The target is 50S ribosomal protein L7 from Clostridiaceae: MSRFLSFLGITRKSGNAVLGYNKNEETLRTGRLHLLIVSKDAAQNTKEKFVKLAGEAGVPLIEDFTPYELGQALGMDEIAVVGIKDAKMAAKLLSIAGQGQENNK

The starting binder is a nanobody of 118 residues: EVQLVESGGGVVQPGGSLRLSCAASGFTISDYTMYWYRQAAGIERELIATILRDGSTYYVDSVKGRFTISRDNSENTMYLQMNSLRAEDTGLYYCARVDLGGIVRFYWGQGTLVTVSS

Predicted structure:
Amino acid sequence: MSRFLSFLGITRKSGNAVLGYNKNEETLRTGRLHLLIVSKDAAQNTKEKFVKLAGEAGVPLIEDFTPYELGQALGMDEIAVVGIKDAKMAAKLLSIAGQGQENNK
Amino acid sequence: EVQLVESGGGVVQPGGSLRLSCAASGFTISDYTMYWYRQAAGIERELIATILRDGSTYYVDSVKGRFTISRDNSENTMYLQMNSLRAEDTGLYYCARVDLGGIVRFYWGQGTLVTVSS
């Protein structure tokens, strides 16, 4: 399991993960999300909706992983949408995502 | 345009100190979570330190107690104070900003080289 997915599991165990479409839509509206993860294989309308909502709310969004991969990291079968309520944990997940990136110019 | 420029790298003996700077332009540094990464030859870029918008900091275990991340909002500049340097700290050091809102994108500087050798 990737470093990202391993740390994602920690967010669930600490009570800092928000699970699923409806809960994340609701929580995003309250301004309490610091990161969204939407499966790359989620339905197109789900991806489009959360990209729009995240942009409006100023919340970074990672579009990656299959619903199975996300589910396994979180102790579930499958899940398409995961949010992070804790700013420090969100920053850590983002930092792991940054480790594999190429330099911009 | 968003730009990050690292400086302050150099050659230093083990046990020495360096202070790296990351000068930002095109955005206000305190509005973003900022990162320091390093990359040794032939290995993946690794996170070393994070400063959140509220000023809270996080460090990986290998640098905790030796490195201090900070920022000066009036200079729009982030710093990395590196003390008690070791040979394994040798590498190219990058600062990074992550975009707010929507699909994540990172902005990187060109890097500044730190060489720790006796």
């Amino acid at each position: 399991m990737s470093r990202f997915l391993s740390f994602l599991g920690i967010t669930r165990k600490s009570g800092n993960a928000v699970l699923g479409y409806n809960k994340n839509e609701e929580t995003l509206r309250t301004g309490r999300l610091h990161l969204l993860i939407v499966s790359k294989d989620a339905a197109q309308n789900t991806k489009e909706k959360f990209v729009k909502l995240a942009g409006e709310a100023g919340v970074p969004l990672i579009e990656d992983f299959t619903p199975y991969e996300l589910g396994q990291a979180l102790g579930m079968d499958e899940i398409a949408v995961v949010g992070i309520k804790d700013a420090k944990m969100a920053a850590k997940l983002l930092s792991i995502a940054g480790q594999g990136q190429e330099n911009n110019k | 345009e968003v730009q990050l420029v690292e400086s302050g790298g150099g050659v230093v003996q083990p046990g020495g100190s360096l202070r790296l700077s990351c000068a930002a332009s095109g955005f206000t540094i305190s509005d973003y979570t900022m990162y320091w990464y390093r990359q040794a030859a032939g290995i993946e870029r690794e996170l070393i330190a994070t400063i959140l918008r509220d000023g809270s900091t996080y460090y990986v275990d290998s640098v905790k107690g030796r490195f201090t991340i900070s920022r000066d909002n009036s200079e729009n500049t982030m710093y990395l104070q590196m003390n008690s340097l070791r040979a394994e700290d040798t590498g190219l050091y990058y600062c990074a900003r992550v975009d707010l809102g929507g699909i994540v994108r990172f902005y990187w500087g060109q890097g500044t080289l730190v060489t720790v050798s006796s």

The site combines a target strand, Pro60 to Glu63, with the loop before it and neighbouring helices around Val51 and from Ala87 onward. The binder's CDR3 runs along that strand, with Gly102 and Val104 making backbone hydrogen bonds to it. Binder Ile103 rests on target Val51, while binder Tyr35, Tyr37, Leu47, Phe106 and Trp108 line up along the helix carrying target Ser95 and Gly98.

All structures and binding effects here are predictions, and nothing has been measured. Numbering is sequential along each chain, not by an antibody scheme. Each variant is built on and compared with the reference, meaning the best design so far.

## Variant 1: p.Ile103Val

As a result of p.Ile103Val, predicted affinity decreases. In the reference, this CDR3 isoleucine lies against target Val51. Valine keeps the branched shape but is a carbon shorter, so it may cover that hydrophobic spot less well. The variant has no reliable bound model to confirm this, and Ile103 stays.

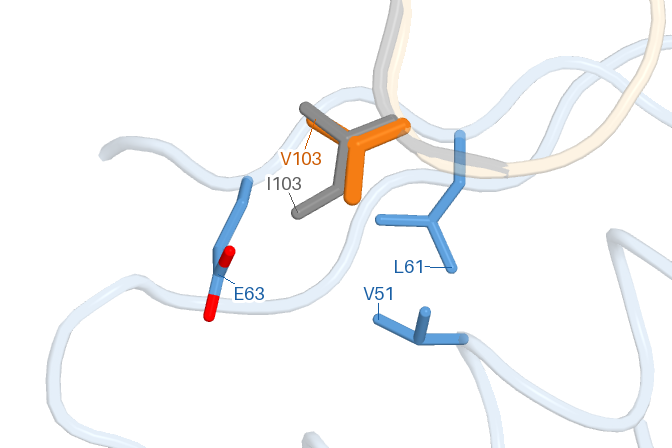
The p.Ile103Val swap, with the old side chain in gray, the new one in orange, and target Val51, Leu61 and Glu63 in blue. These views use one predicted model apiece and draw its polar contacts as dashes; the text follows the consensus of the predictions, so the two can differ.

## Variant 2: p.Phe106Gln

With p.Phe106Gln, modelled binding goes down. The CDR3 phenylalanine covers target Ala97, Gly98 and Gln101, where small side chains leave room for a ring to approach the helix. Glutamine's placement is uncertain, but a flexible polar group is probably a poor substitute for that flat face.

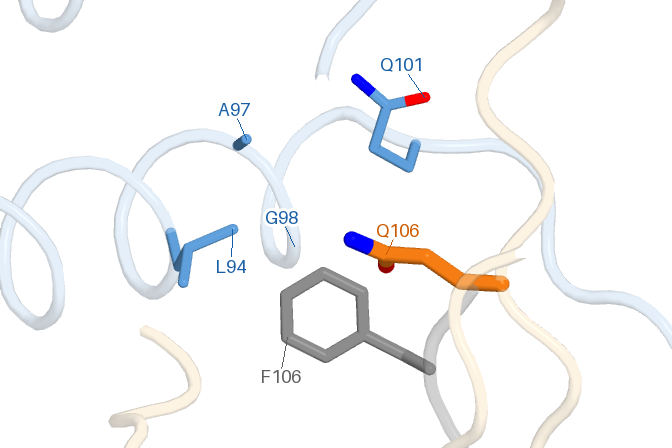
The p.Phe106Gln swap beside target Leu94, Ala97, Gly98 and Gln101.

## Variant 3: p.Gly102Asn and p.Val104Phe

Bearing p.Gly102Asn and p.Val104Phe, the binder is predicted to bind far less strongly. Binder Gly102 pairs its backbone with target Val59 and Leu61, while binder Val104 nestles among target Pro60, Leu61, Ile62 and Leu94. Both swaps add bulk where the chains come close, so either could disrupt the pairing.

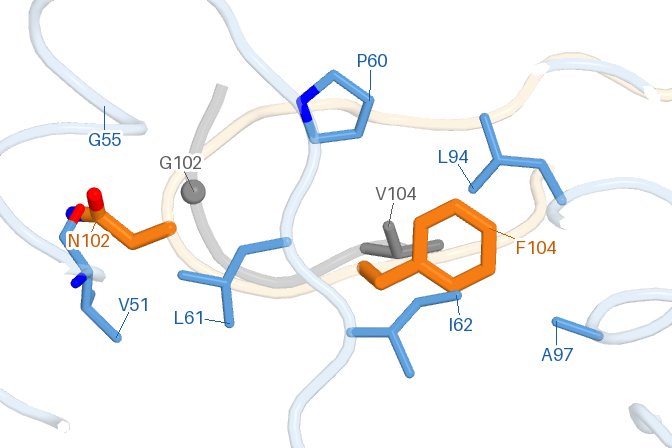
The p.Gly102Asn and p.Val104Phe swaps laid onto the reference pose, near target Val51, Gly55, Leu61, Ile62 and Leu94.

## Variant 4: p.Ile103Leu and p.Val104Leu

For p.Ile103Leu with p.Val104Leu, the computed verdict is strongly destabilizing for binding. The original side chains meet target Val51 and the patch around target Ile62, respectively. Both branch at the beta carbon, which favors an extended strand. Leucine branches farther out, so hydrophobicity alone seems insufficient, although the two effects cannot be separated.

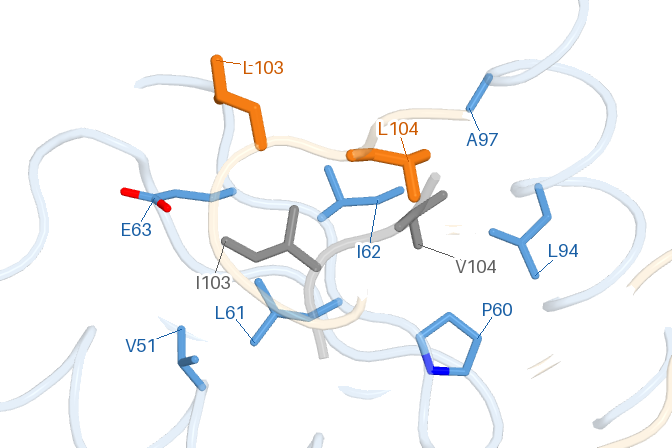
The p.Ile103Leu and p.Val104Leu swaps with target Val51, Pro60, Leu61, Ile62 and Leu94.

## Variant 5: p.Val104Phe and p.Phe106Ser

Expected affinity drops sharply as a result of p.Val104Phe and p.Phe106Ser. This pair puts a ring where valine fits against the target strand and removes the ring over target Gly98. Crowding one spot while uncovering the other is a plausible explanation, but no dependable binding geometry emerges.

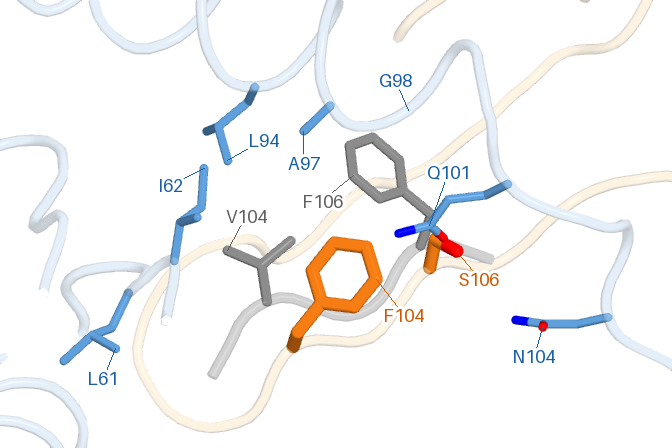
The p.Val104Phe and p.Phe106Ser swaps overlaid on the reference pose, with target Leu61, Ile62, Leu94, Gly98 and Gln101.

## Variant 6: p.Val98Trp

What happens with p.Val98Trp is that predicted binding goes down a long way. Binder Val98, early in CDR3, touches target Leu94, as does binder Val104. An indole is probably too large for this shared space, so the valine remains.

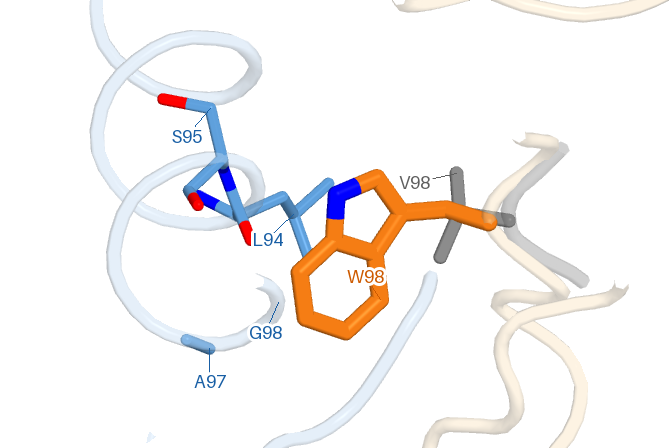
The p.Val98Trp swap placed on the reference pose, beside target Leu94, Ser95, Ala97 and Gly98.

## Variant 7: p.Gly102Leu

Carrying p.Gly102Leu, the nanobody is expected to hold the target much less tightly. Having no side chain, glycine can bring the backbone close to target Val59 and Leu61 and adopt angles that other residues find costly. Leucine may interfere with either property, as may the asparagine tried earlier.

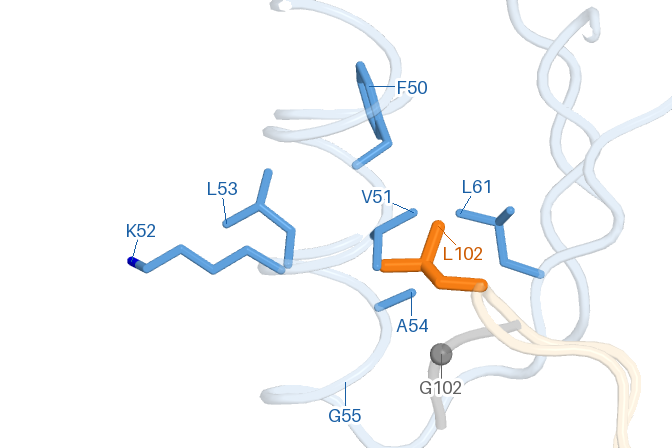
The p.Gly102Leu swap set on the reference pose, near target Val51, Ala54, Gly55 and Leu61.

## Variant 8: p.Val104Tyr

The swap is p.Val104Tyr, and the prediction is a large destabilization of binding. Valine occupies the hydrophobic space between the target strand and target Leu94. Tyrosine likely cannot fit there without pushing the backbone away from its hydrogen bond partner, target Leu61. That reading also suits the phenylalanine variants.

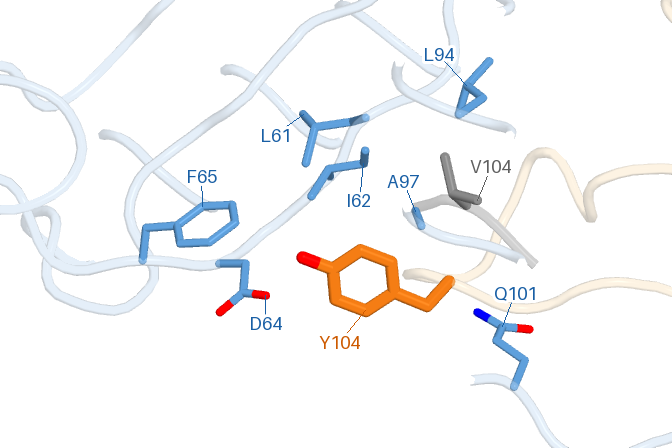
The p.Val104Tyr swap laid onto the reference pose, among target Leu61, Ile62, Phe65, Leu94 and Ala97.

## Variant 9: p.Val104Thr

As a result of p.Val104Thr, computed affinity decreases steeply. Threonine has nearly the shape of valine, with a hydroxyl replacing a methyl, so bulk is an unlikely cause. More probably, a polar group pays to shed water beside target Ile62 and Leu94 and gets little back. The starting design is still the reference.

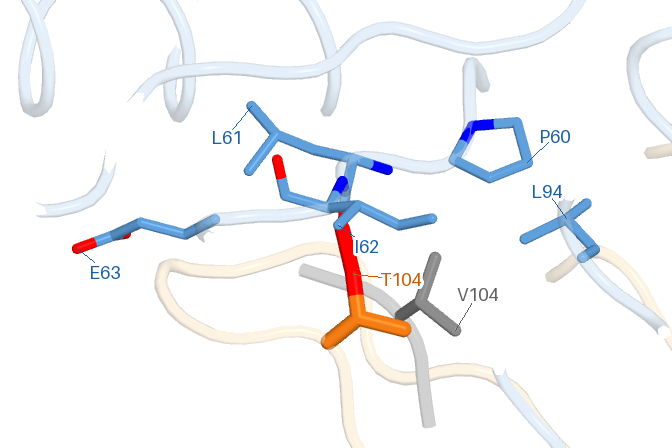
The p.Val104Thr swap with target Pro60, Leu61, Ile62, Glu63 and Leu94.

## Variant 10: p.Asp99Asn and p.Phe106Trp

With p.Asp99Asn and p.Phe106Trp, predicted binding goes up. Binder Trp106 keeps contact with target Gly98 and Gln101 and reaches Leu94, giving up target Ala97 and a backbone hydrogen bond to target Asn104. Binder residue 99 loses its charge but only grazes target Pro60 in either form. Next door, binder Leu100 gains backbone pairing with target Val59.

The broader ring may cover the helix better, or asparagine may help the loop settle, but neither swap is tested alone. Both carry forward into the new reference.

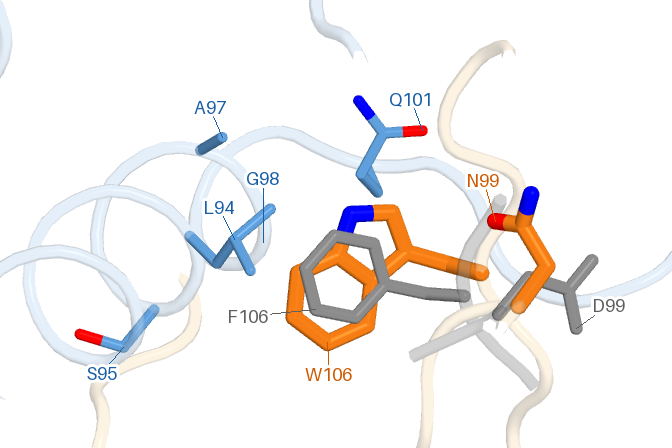
The p.Asp99Asn and p.Phe106Trp swaps with target Leu94, Ser95, Ala97, Gly98 and Gln101.

## Variant 11: p.Leu52Gly and p.Trp106Ser

Bearing p.Leu52Gly and p.Trp106Ser, the binder is modelled as binding far more weakly. Leu52 in CDR2 only brushes target Ala87, Lys88 and Ala91 in this reference, whereas binder Trp106 sits against target Leu94, Gly98 and Gln101. Losing the ring is the obvious suspect, though glycine could also loosen CDR2. Neither swap is kept.

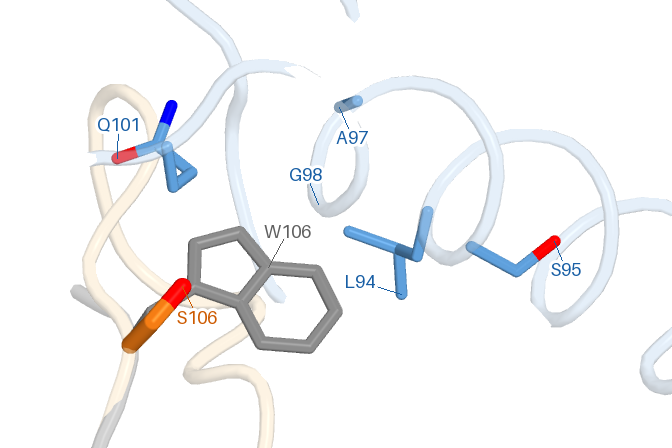
The p.Trp106Ser swap overlaid on the reference pose, facing target Leu94, Gly98 and Gln101.

## Variant 12: p.Val104Ile

The predicted verdict on p.Val104Ile is strongly destabilizing for binding. Isoleucine preserves both hydrophobicity and beta branching, adding just one carbon. No trustworthy pose results, but the size of the loss suggests that valine already fills the space by target Ile62 and Leu94.

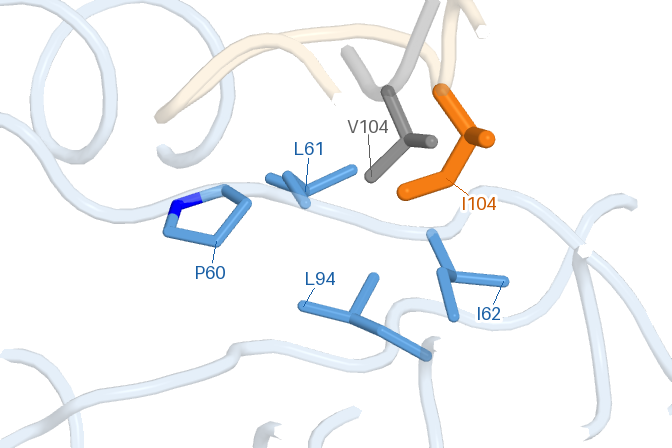
The p.Val104Ile swap placed on the reference pose, with target Pro60, Leu61, Ile62 and Leu94.

## Variant 13: p.Leu52Lys

Modelled affinity decreases as a result of p.Leu52Lys. Leucine's light touch on the target helix gives way to a lysine with no lasting contact. Binder Tyr35 also loses its hydrogen bond to target Ala91 and its contact with target Ser95, and binder Leu100 no longer pairs with target Val59. Repulsion from target Lys88 might shift the whole binder, which would account for those distant losses. Leu52 stays.

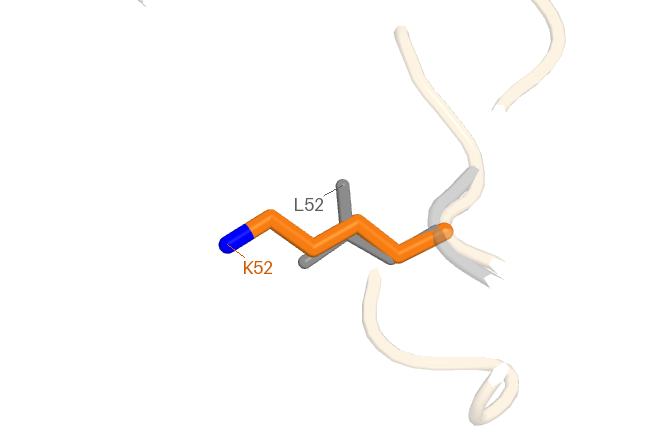
The p.Leu52Lys swap, with the old binder laid onto the new pose and no target residue near enough to draw.

## Variant 14: p.Thr33Val

What p.Thr33Val does to computed binding is raise it. This CDR1 position barely reaches target Ala91 before or after, so its own contacts do not explain the gain. Binder Leu52 does now settle against target Lys88, and perhaps exchanging a hydroxyl for a methyl helps organize that edge of the interface. This variant becomes the reference.

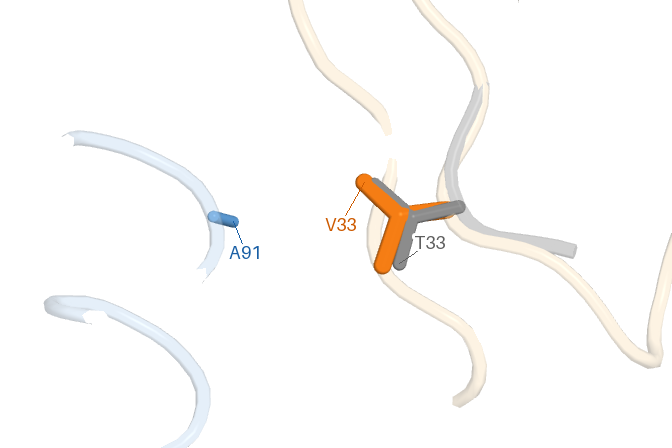
The p.Thr33Val swap next to target Ala91.

## Variant 15: p.Val104Ile with Val33 present

Carrying p.Val104Ile on the updated reference, the binder is again predicted to bind much less strongly. This time the contacts can be compared. Isoleucine retains the backbone bond to target Leu61 and still touches target Pro60 and Ile62, but loses packing against target Leu61 and Leu94. The larger side chain apparently seats less well, so Val104 remains.

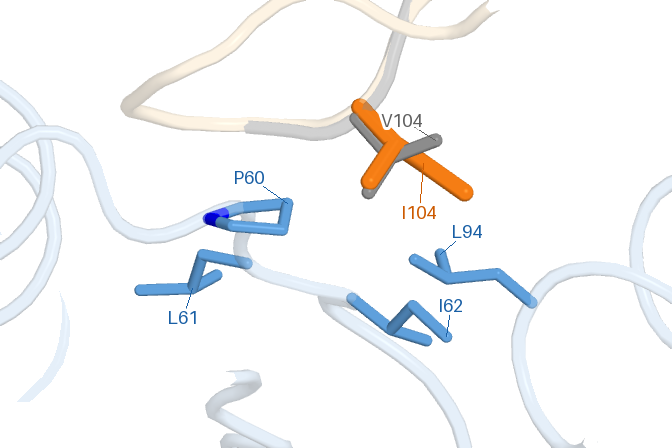
The p.Val104Ile swap among target Pro60, Leu61, Ile62 and Leu94.

## Variant 16: p.Ile103His

For p.Ile103His, the modelled verdict is a severe loss of binding. An aliphatic side chain on target Val51 becomes a polar ring whose placement is unresolved. Together with the milder loss for valine, this suggests that both reach and hydrophobic character matter here.

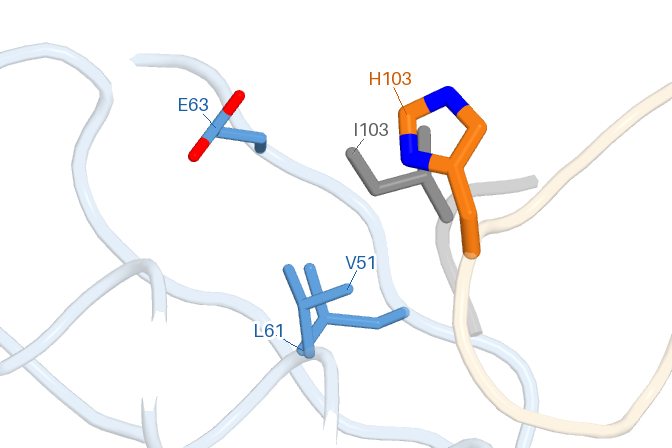
The p.Ile103His swap set on the reference pose, near target Val51, Leu61 and Glu63.

## Variant 17: p.Gly101Arg and p.Trp106Gln

As a result of p.Gly101Arg and p.Trp106Gln, expected affinity falls heavily. Binder Gly101 skims target Ala54, Gly55 and Gly58 to Pro60, where arginine may be hard to accommodate. Glutamine removes the ring from target Leu94 and Gly98, echoing variant 2. Either or both could be responsible, and the reference is unchanged.

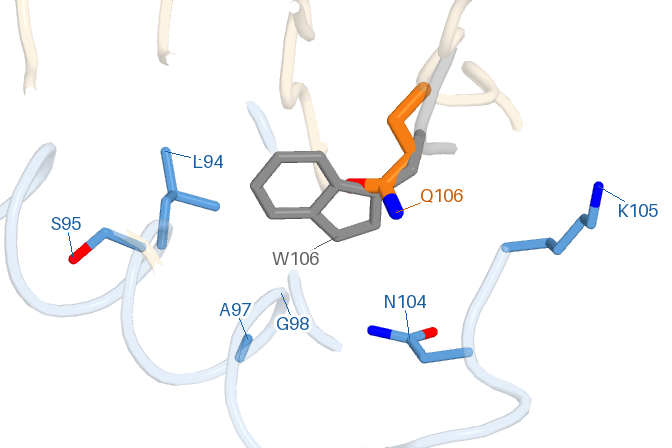
The p.Trp106Gln swap laid onto the reference pose, beside target Leu94, Ser95, Ala97 and Gly98.

## Variant 18: p.Tyr58Met

With p.Tyr58Met, predicted binding goes up. This CDR2 tyrosine contacts target Lys92 in the starting design but has no consistent partner in the current reference. Methionine lies against target Lys88, plausibly because its flexible nonpolar chain suits the hydrocarbon stem of lysine. The swap is kept.

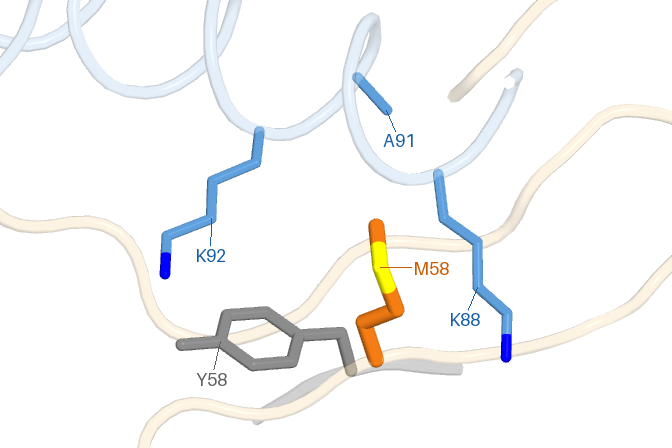
The p.Tyr58Met swap with target Lys88, Ala91 and Lys92.

## The resulting design

The best design overall is variant 18, which carries p.Thr33Val, p.Tyr58Met, p.Asp99Asn and p.Phe106Trp. It is predicted to bind far better than the start, and its interface is modelled with confidence.

Its sequence is: EVQLVESGGGVVQPGGSLRLSCAASGFTISDYVMYWYRQAAGIERELIATILRDGSTMYVDSVKGRFTISRDNSENTMYLQMNSLRAEDTGLYYCARVNLGGIVRWYWGQGTLVTVSS

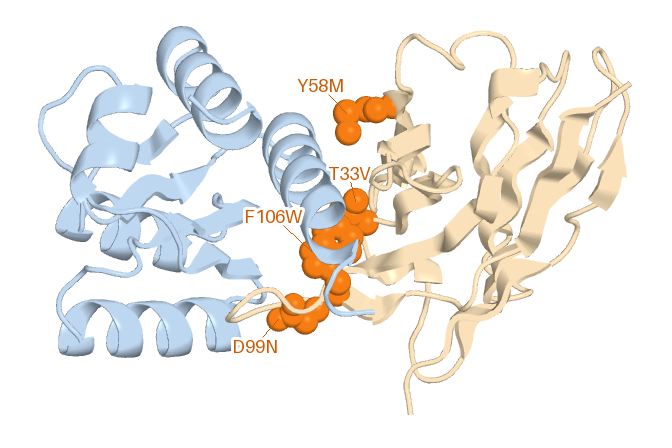
The whole final complex, with the target in pale blue, the binder in pale orange, and side chains that differ from the start as orange spheres.

## What this target wants

The predictions favor a CDR3 that pairs its backbone with target Val59 and Leu61 through binder Leu100, Gly102 and Val104. Among the residues tried, they prefer glycine at binder position 102, isoleucine at 103 to reach target Val51, and valine at 104 to fit between strand and helix. Even threonine or isoleucine at 104 brings a large predicted loss.

Along the target helix, the models favor an aromatic residue at binder position 106, with tryptophan alongside Asn99 doing best, and a compact valine at binder position 98. Binder Tyr35, Tyr37, Leu47 and Trp108 also carry this face, though no variant tests them. Near target Ala87 to Ala91, the preference is for nonpolar binder residues: Val33, Leu52 and Met58.

On the binder, the predictions argue against extra bulk at 98, 102 or 104, polar replacements at 103, 104 or 106, and lysine at 52. They favor preserving the closely fitted Gly102 to Val104 segment and tuning the positions around it.